# Tuning a minibinder against a bacterial toxin

Target, a bacterial toxin or one domain of it: MAFFLTKKAKDDLKTIARYTHKEWGIRQRDNYLKQLDDVFFSLSIAPEKGLKCDYIRLNYRKFWVGRHIVFYLLIDNLDIEIVRILHESMDIEVHLG

Starting binder, 85 residues: QLPAANRDDYDFYVVYEIYNGYLYQYFYANGRLIALIRYAFDANGNPIPSYFEYFALDDDDDDDDDDDRDFLRYYVLLRYDDLLR

In the starting model, the binder's first strand paired with the target's N-terminal stretch, M1 to L5, while its opening loop reached target L74, I75 and D76. The binder's helix lay across a charged, helical target surface that included K10, K14, K34, D37 and D38.

All structures and binding effects here were computed, and none was measured. Each round was compared with the parent sequence, meaning the best design up to that point.

## Round 1: Y16K/Y74G/Y75N

My guess from the modelling was that Y16K/Y74G/Y75N weakened binding severely. On the binder's first strand, Y16 had rested against target M1, F3, F41 and S44. On its helix, Y74 had covered target A17, R29 and L33, and Y75 had hydrogen-bonded to D37. The variant could not be placed reliably, so its contacts were unknown. Losing aromatic surface from both strand and helix was a plausible cause.

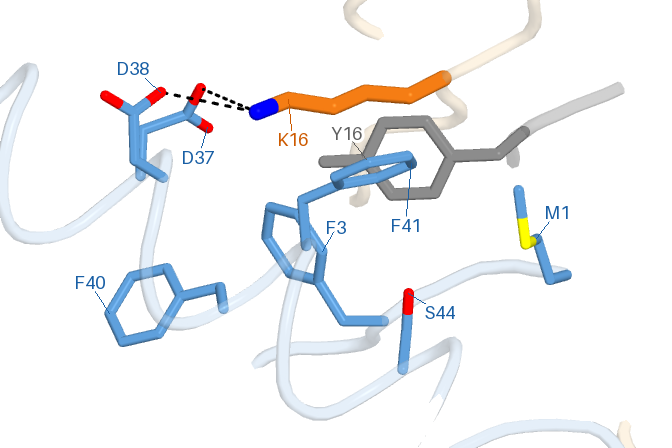
Binder Y16K near target M1, F3, F41 and S44, with the old side chain gray, the new one orange and target residues blue. Here and below, any dashes link polar atoms that lie close in one sampled model; the text goes by what most predictions agree on, which may be fewer bonds.

## Round 2: D65S/L72Y

D65S/L72Y on the binder sent predicted binding up, and this became the parent sequence. Helix residue L72 had made no lasting contact, whereas tyrosine lay against target K10 and hydrogen-bonded to it. Tyrosine suits lysine, offering a ring for the hydrocarbon stem and a hydroxyl for the charged tip. Binder Y74 also gained a hydrogen bond to target R29. Loop position 65 stayed off the interface, so L72Y looked the likelier contributor, though it was not tested alone.

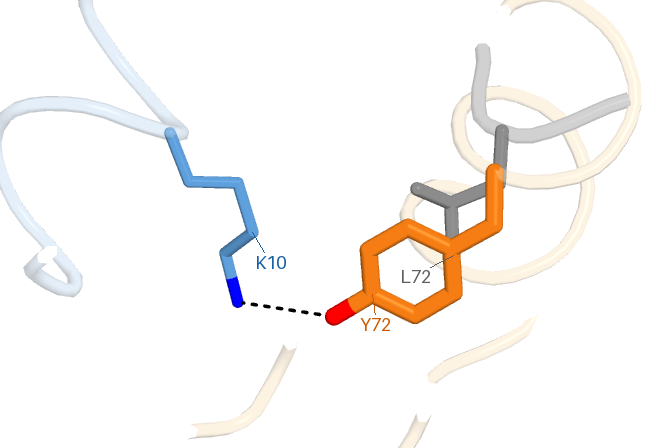
Binder L72Y beside target K10.

## Round 3: V15E/F71L/R79F

The V15E/F71L/R79F variant's predicted affinity sank far below the parent's. On the binder's helix, F79 still touched target K34 and D37 but could not reproduce arginine's salt bridges to D37 and D38 or its hydrogen bond to the K34 backbone. L71 kept phenylalanine's contacts with target L13 and K14 and added K10, although binder D67 lost its salt bridge to K14. On the strand, E15 settled against target A2. The lost charge pairs probably outweighed the added packing.

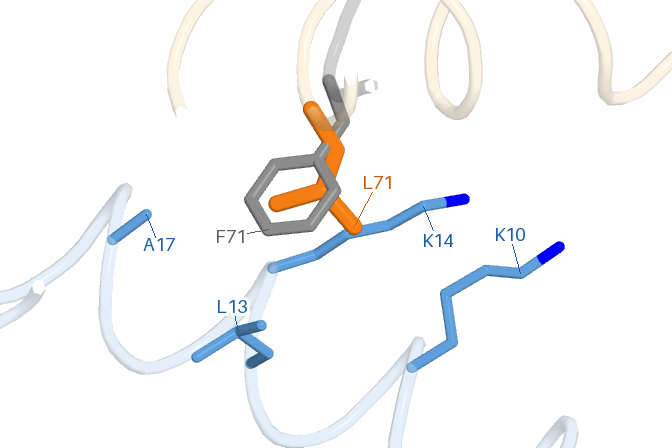
Binder F71L among target K10, L13, K14 and A17.

## Round 4: Y72M/R79H

Adding Y72M/R79H to the binder was expected to make binding weaker. Methionine gave up tyrosine's hold on target K10. H79 still touched target K34 and hydrogen-bonded to D37, but the salt bridges to D37 and D38 disappeared. Histidine is shorter than arginine and mostly neutral, which likely made it a poorer partner for these acids.

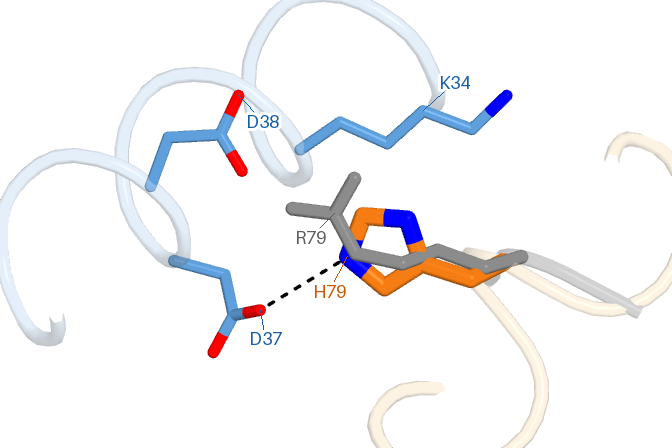
Binder R79H facing target K34, D37 and D38.

## Round 5: F71Y/Y72I

The modelled consequence of F71Y/Y72I for complex formation was a large loss. Binder Y71 met target L13 and K14 just as phenylalanine had, with no hydrogen bond for its added hydroxyl. I72 no longer engaged target K10. The binder's Q25 also lost its bond to target D37, and its D67 parted from K14, hinting at a wider change in fit.

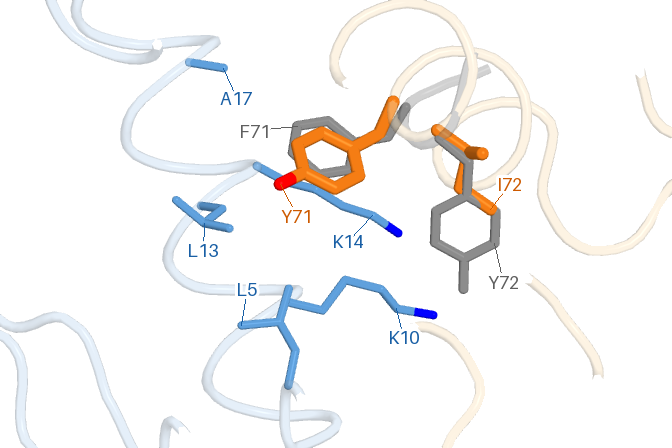
Binder F71Y/Y72I near target K10, L13 and K14.

## Round 6: L2I/Y16V/D82W

I read the model as saying that L2I/Y16V/D82W weakened binding greatly. Binder V16 preserved the strand's backbone bond to target M1 and still touched F41, but lost F3 and S44, probably for lack of reach. W82 abandoned the helix's salt bridge to target K34. In the opening loop, I2 kept target I75 but not L74, and neighbouring P3 lost its backbone bond to target D76. Each swap gave something up, so none could be singled out.

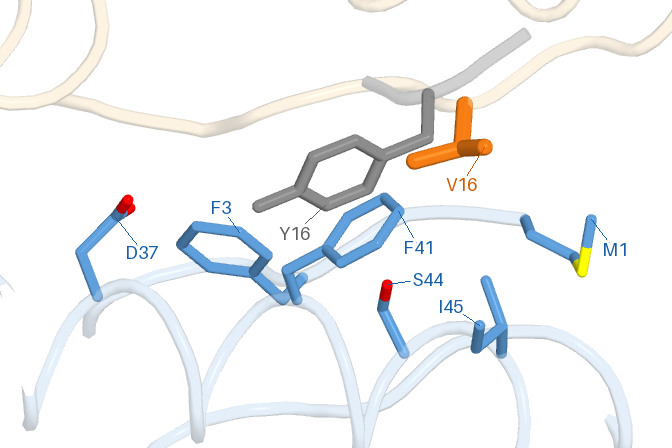
Binder Y16V near target M1, F3, F41 and S44.

## Round 7: L2E/F71V

With L2E/F71V on the binder, computed binding went sharply down. Glutamate left the hydrophobic target pair L74 and I75 and only grazed D76, an unwelcoming neighbour for another acid. Binder P3 again lost its backbone bond to D76. V71 still touched target L13 and K14, though with less surface to offer than phenylalanine, and binder D67 lost its salt bridge to K14.

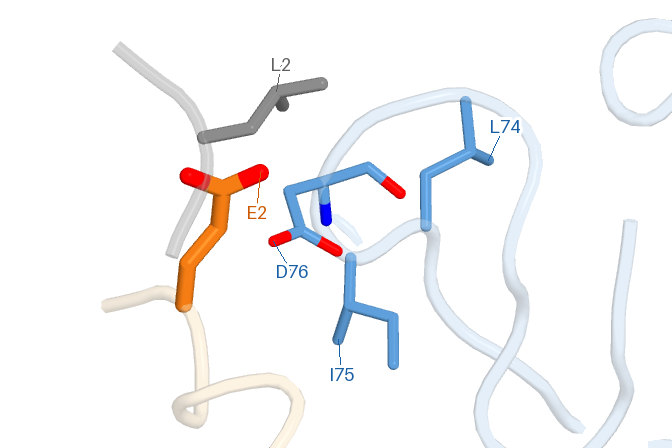
Binder L2E near target L74, I75 and D76, with the old binder overlaid on the new pose.

## Round 8: D68E/F71H

The D68E/F71H variant's affinity probably fell well below the parent's, according to the prediction. On the binder's helix, D68 had bridged target K10 and K14, whereas the longer glutamate paired only with K10. The smaller, more polar H71 touched target L13 but no longer K14. Both swaps thus withdrew from the same lysine, which may explain the drop.

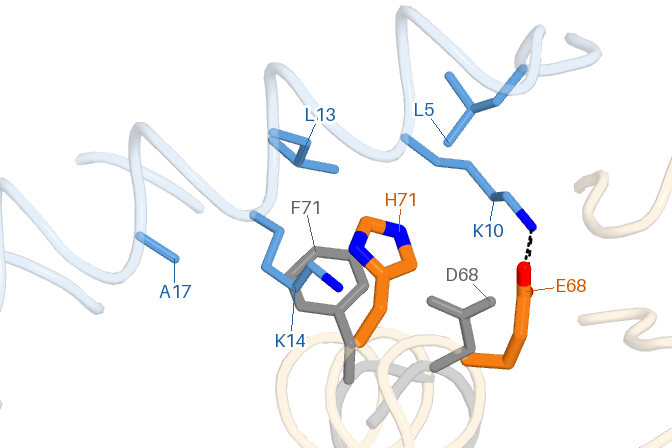
Binder D68E/F71H near target K10, L13 and K14.

## Round 9: A5V/S50V/A56G

Adding A5V/S50V/A56G was predicted to make binding tighter, and it became the new parent sequence, retaining D65S/L72Y. In the binder's opening loop, A5 had touched only target F4. Valine's extra methyl groups reached I75 as well, a natural fit between hydrophobic side chains. Position 50, on a strand, and position 56, in a loop, made no stable target contact before or after. A5V offered the most visible explanation, but the others could have helped through the binder's fold.

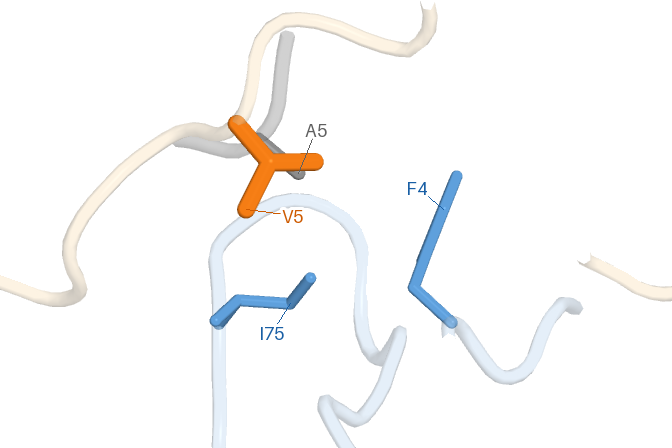
Binder A5V beside target F4 and I75.

## Round 10: L2I/L23G

For L2I/L23G, the computed effect on complex formation was a heavy loss. Glycine removed the side chain with which the binder's second strand had touched target F41, and its flexibility may also have loosened the sheet. Binder Y16 lost target S44, and binder Q25 lost its bond to D37. As in round 6, I2 let go of target L74 and the P3 backbone bond to D76 vanished, suggesting that leucine's shape mattered.

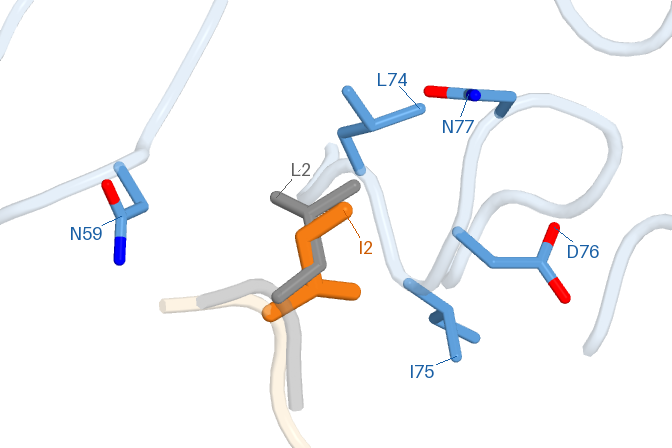
Binder L2I near target L74, I75 and D76.

## Round 11: F12H/Y13R

My expectation from the model was that F12H/Y13R weakened binding considerably. On the binder's first strand, H12 kept the backbone bond to target L5 but traded packing against that leucine for contact and a hydrogen bond with K10. R13 still lay against target F4. The opening loop also suffered, losing contacts with target F4, L74 and D76. The new polar bond apparently could not replace what the aromatic pair had provided.

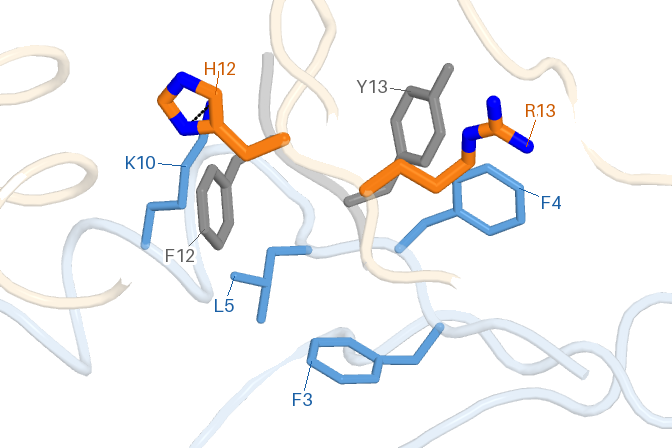
Binder F12H/Y13R near target F3, F4, L5 and K10.

## Round 12: F12N/V15L/L23R

F12N/V15L/L23R on the binder pushed predicted binding far down. In the parent, F12 had rested on target L5 and L23 on F41, while V15 only brushed M1 and A2. No trustworthy complex emerged, leaving the new contacts unknown. I suspected the polar replacements at 12 and 23, since both positions had faced hydrophobic side chains.

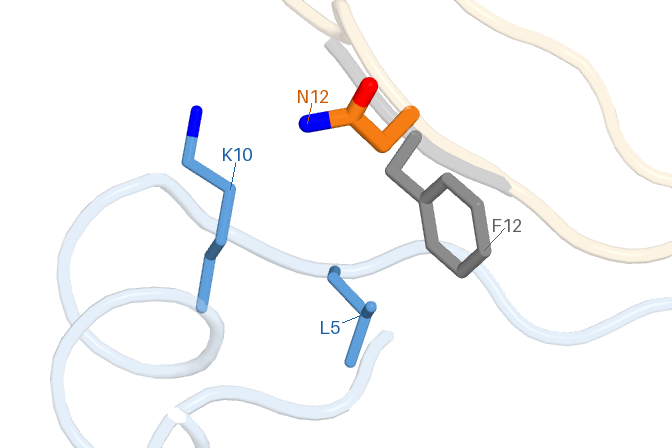
Binder F12N near target L5 and K10.

## Round 13: D11E/V15E/R79F

The D11E/V15E/R79F variant's modelled affinity ended up far below the parent's. Loop residue D11 had formed salt bridges with target K7 and K10, but glutamate hardly reached either despite carrying the same charge. F79 retained only nonpolar contact with target D37, and binder Y72 lost its hydrogen bond to K10. E15 again met target A2. Because V15E and R79F also came together in round 3, their effects could not be separated.

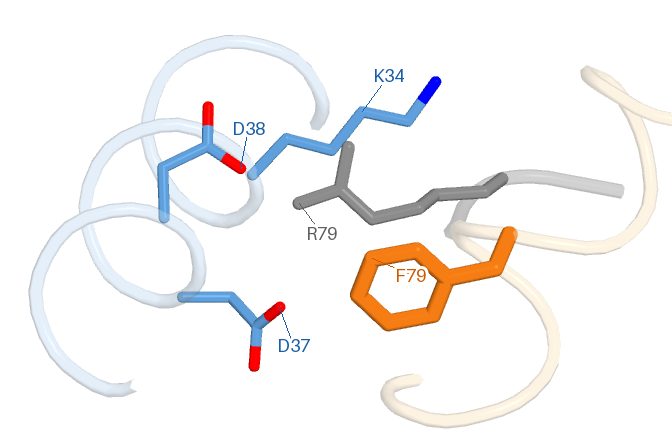
Binder R79F facing target K34, D37 and D38.

## Round 14: R79H/D82N

Adding R79H/D82N should have made binding weaker, by the model's estimate. H79 again hydrogen-bonded to target D37 without restoring arginine's salt bridges. N82, close to aspartate in shape but uncharged, lost target K34. This end of the binder's helix appeared to need complementary charges, with hydrogen bonding alone a poor substitute.

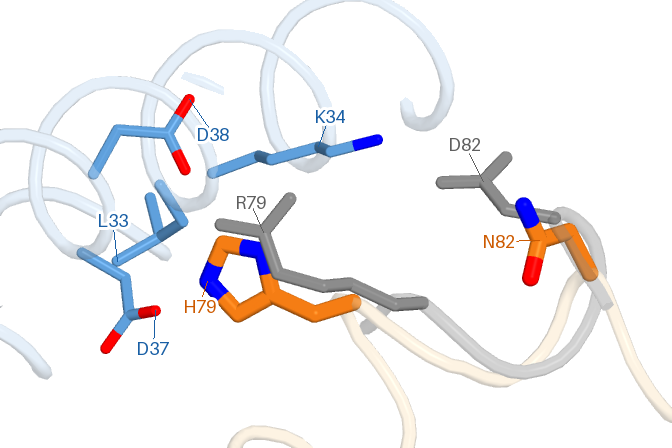
Binder R79H/D82N near target K34, D37 and D38.

## Round 15: Y10N/Y74F/D82E

The predicted result of Y10N/Y74F/D82E for the complex was a loss. In the binder's loop, N10 kept contact with target F4 and the hydrogen bond to E81, but no longer covered L5. Lacking a hydroxyl, F74 forfeited the hydrogen bonds to target R29 and D30 that tyrosine made in the parent, and leaned on R29 and L33. E82 preserved the salt bridge to K34. Binder L2 also came off target L74 and I75, which the local contacts did not explain.

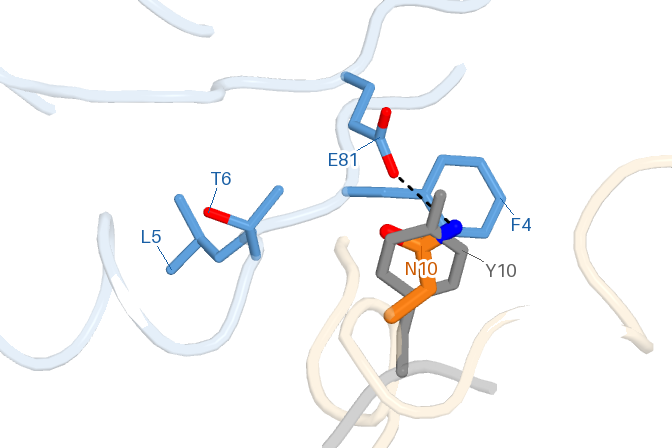
Binder Y10N near target F4, L5 and E81.

## Round 16: Y72Q/L78K/R79D

My reading of the prediction was that Y72Q/L78K/R79D weakened binding markedly. New salt bridges did form on the binder's helix, from K78 to target D37 and from D79 to target K34. However, D79 put a negative charge next to D37 and gave up arginine's pairing with D37 and D38. Q72 lost target K10, and binder Y74 lost its hydrogen bonds to R29 and D30. The rearranged charges seemingly did not cover those costs.

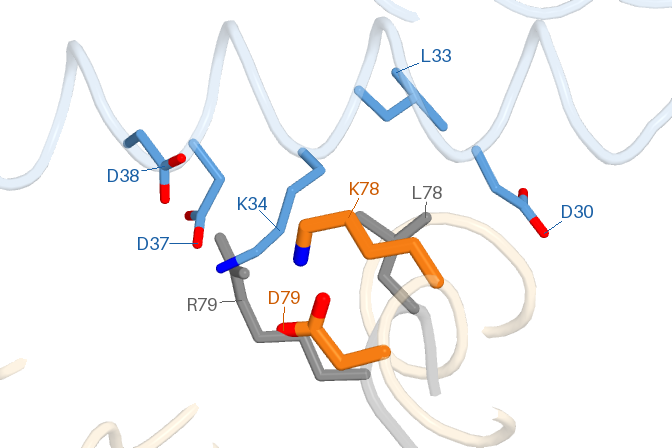
Binder L78K/R79D among target D30, L33, K34, D37 and D38.

## What this target wants from a binder

The best design came from round 9 and carried A5V/S50V/A56G/D65S/L72Y. It had a confidently modelled interface and was predicted to bind far better than the start.

Final binder: QLPAVNRDDYDFYVVYEIYNGYLYQYFYANGRLIALIRYAFDANGNPIPVYFEYFGLDDDDDDDSDDDRDFYRYYVLLRYDDLLR

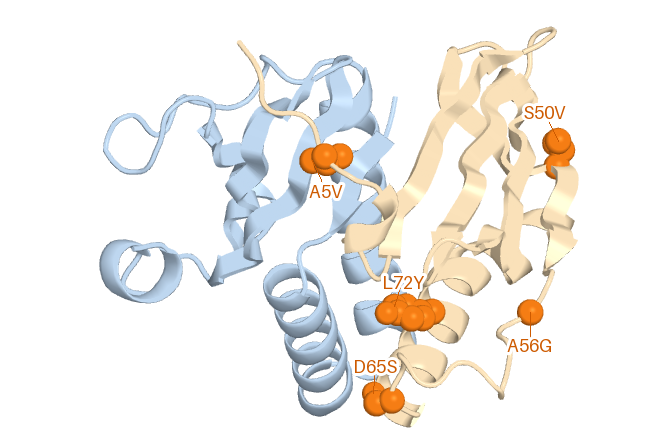
The final complex, with the target pale blue, the binder pale orange and side chains that differ from the start as orange spheres.

Because swaps always came in groups, the preferences at single positions are inferences. Along the target's N-terminal strand, the predictions favored backbone pairing through binder positions 12, 14 and 16, surrounded by aromatic and hydrophobic side chains. Binder Y10 and F12 covered target L5, Y13 covered F4, and Y16 and L23 shared F41. In the opening loop, they favored leucine at 2 for target L74 and I75, and valine at 5 for F4 and I75.

Against the target's helices, they favored well-placed charges: binder D11 for K7 and K10, D67 for K14, D68 for K10 and K14, R79 for D37 and D38, and an acid at 82 for K34. Between these, binder F71 lay on target L13 and K14, and L78 on L33 and K34. Tyrosines at 72, 74 and 75 combined packing with hydrogen bonds to target K10, R29/D30 and D37, respectively.

The predictions argued against shrinking the aromatic side chains, putting polar residues on hydrophobic patches, and neutralizing or reversing the charge at 79. Even conservative swaps such as L2I, D11E and D68E lost contacts. Both predicted gains came with added contacts at positions that had been doing little, while the established anchors stayed in place.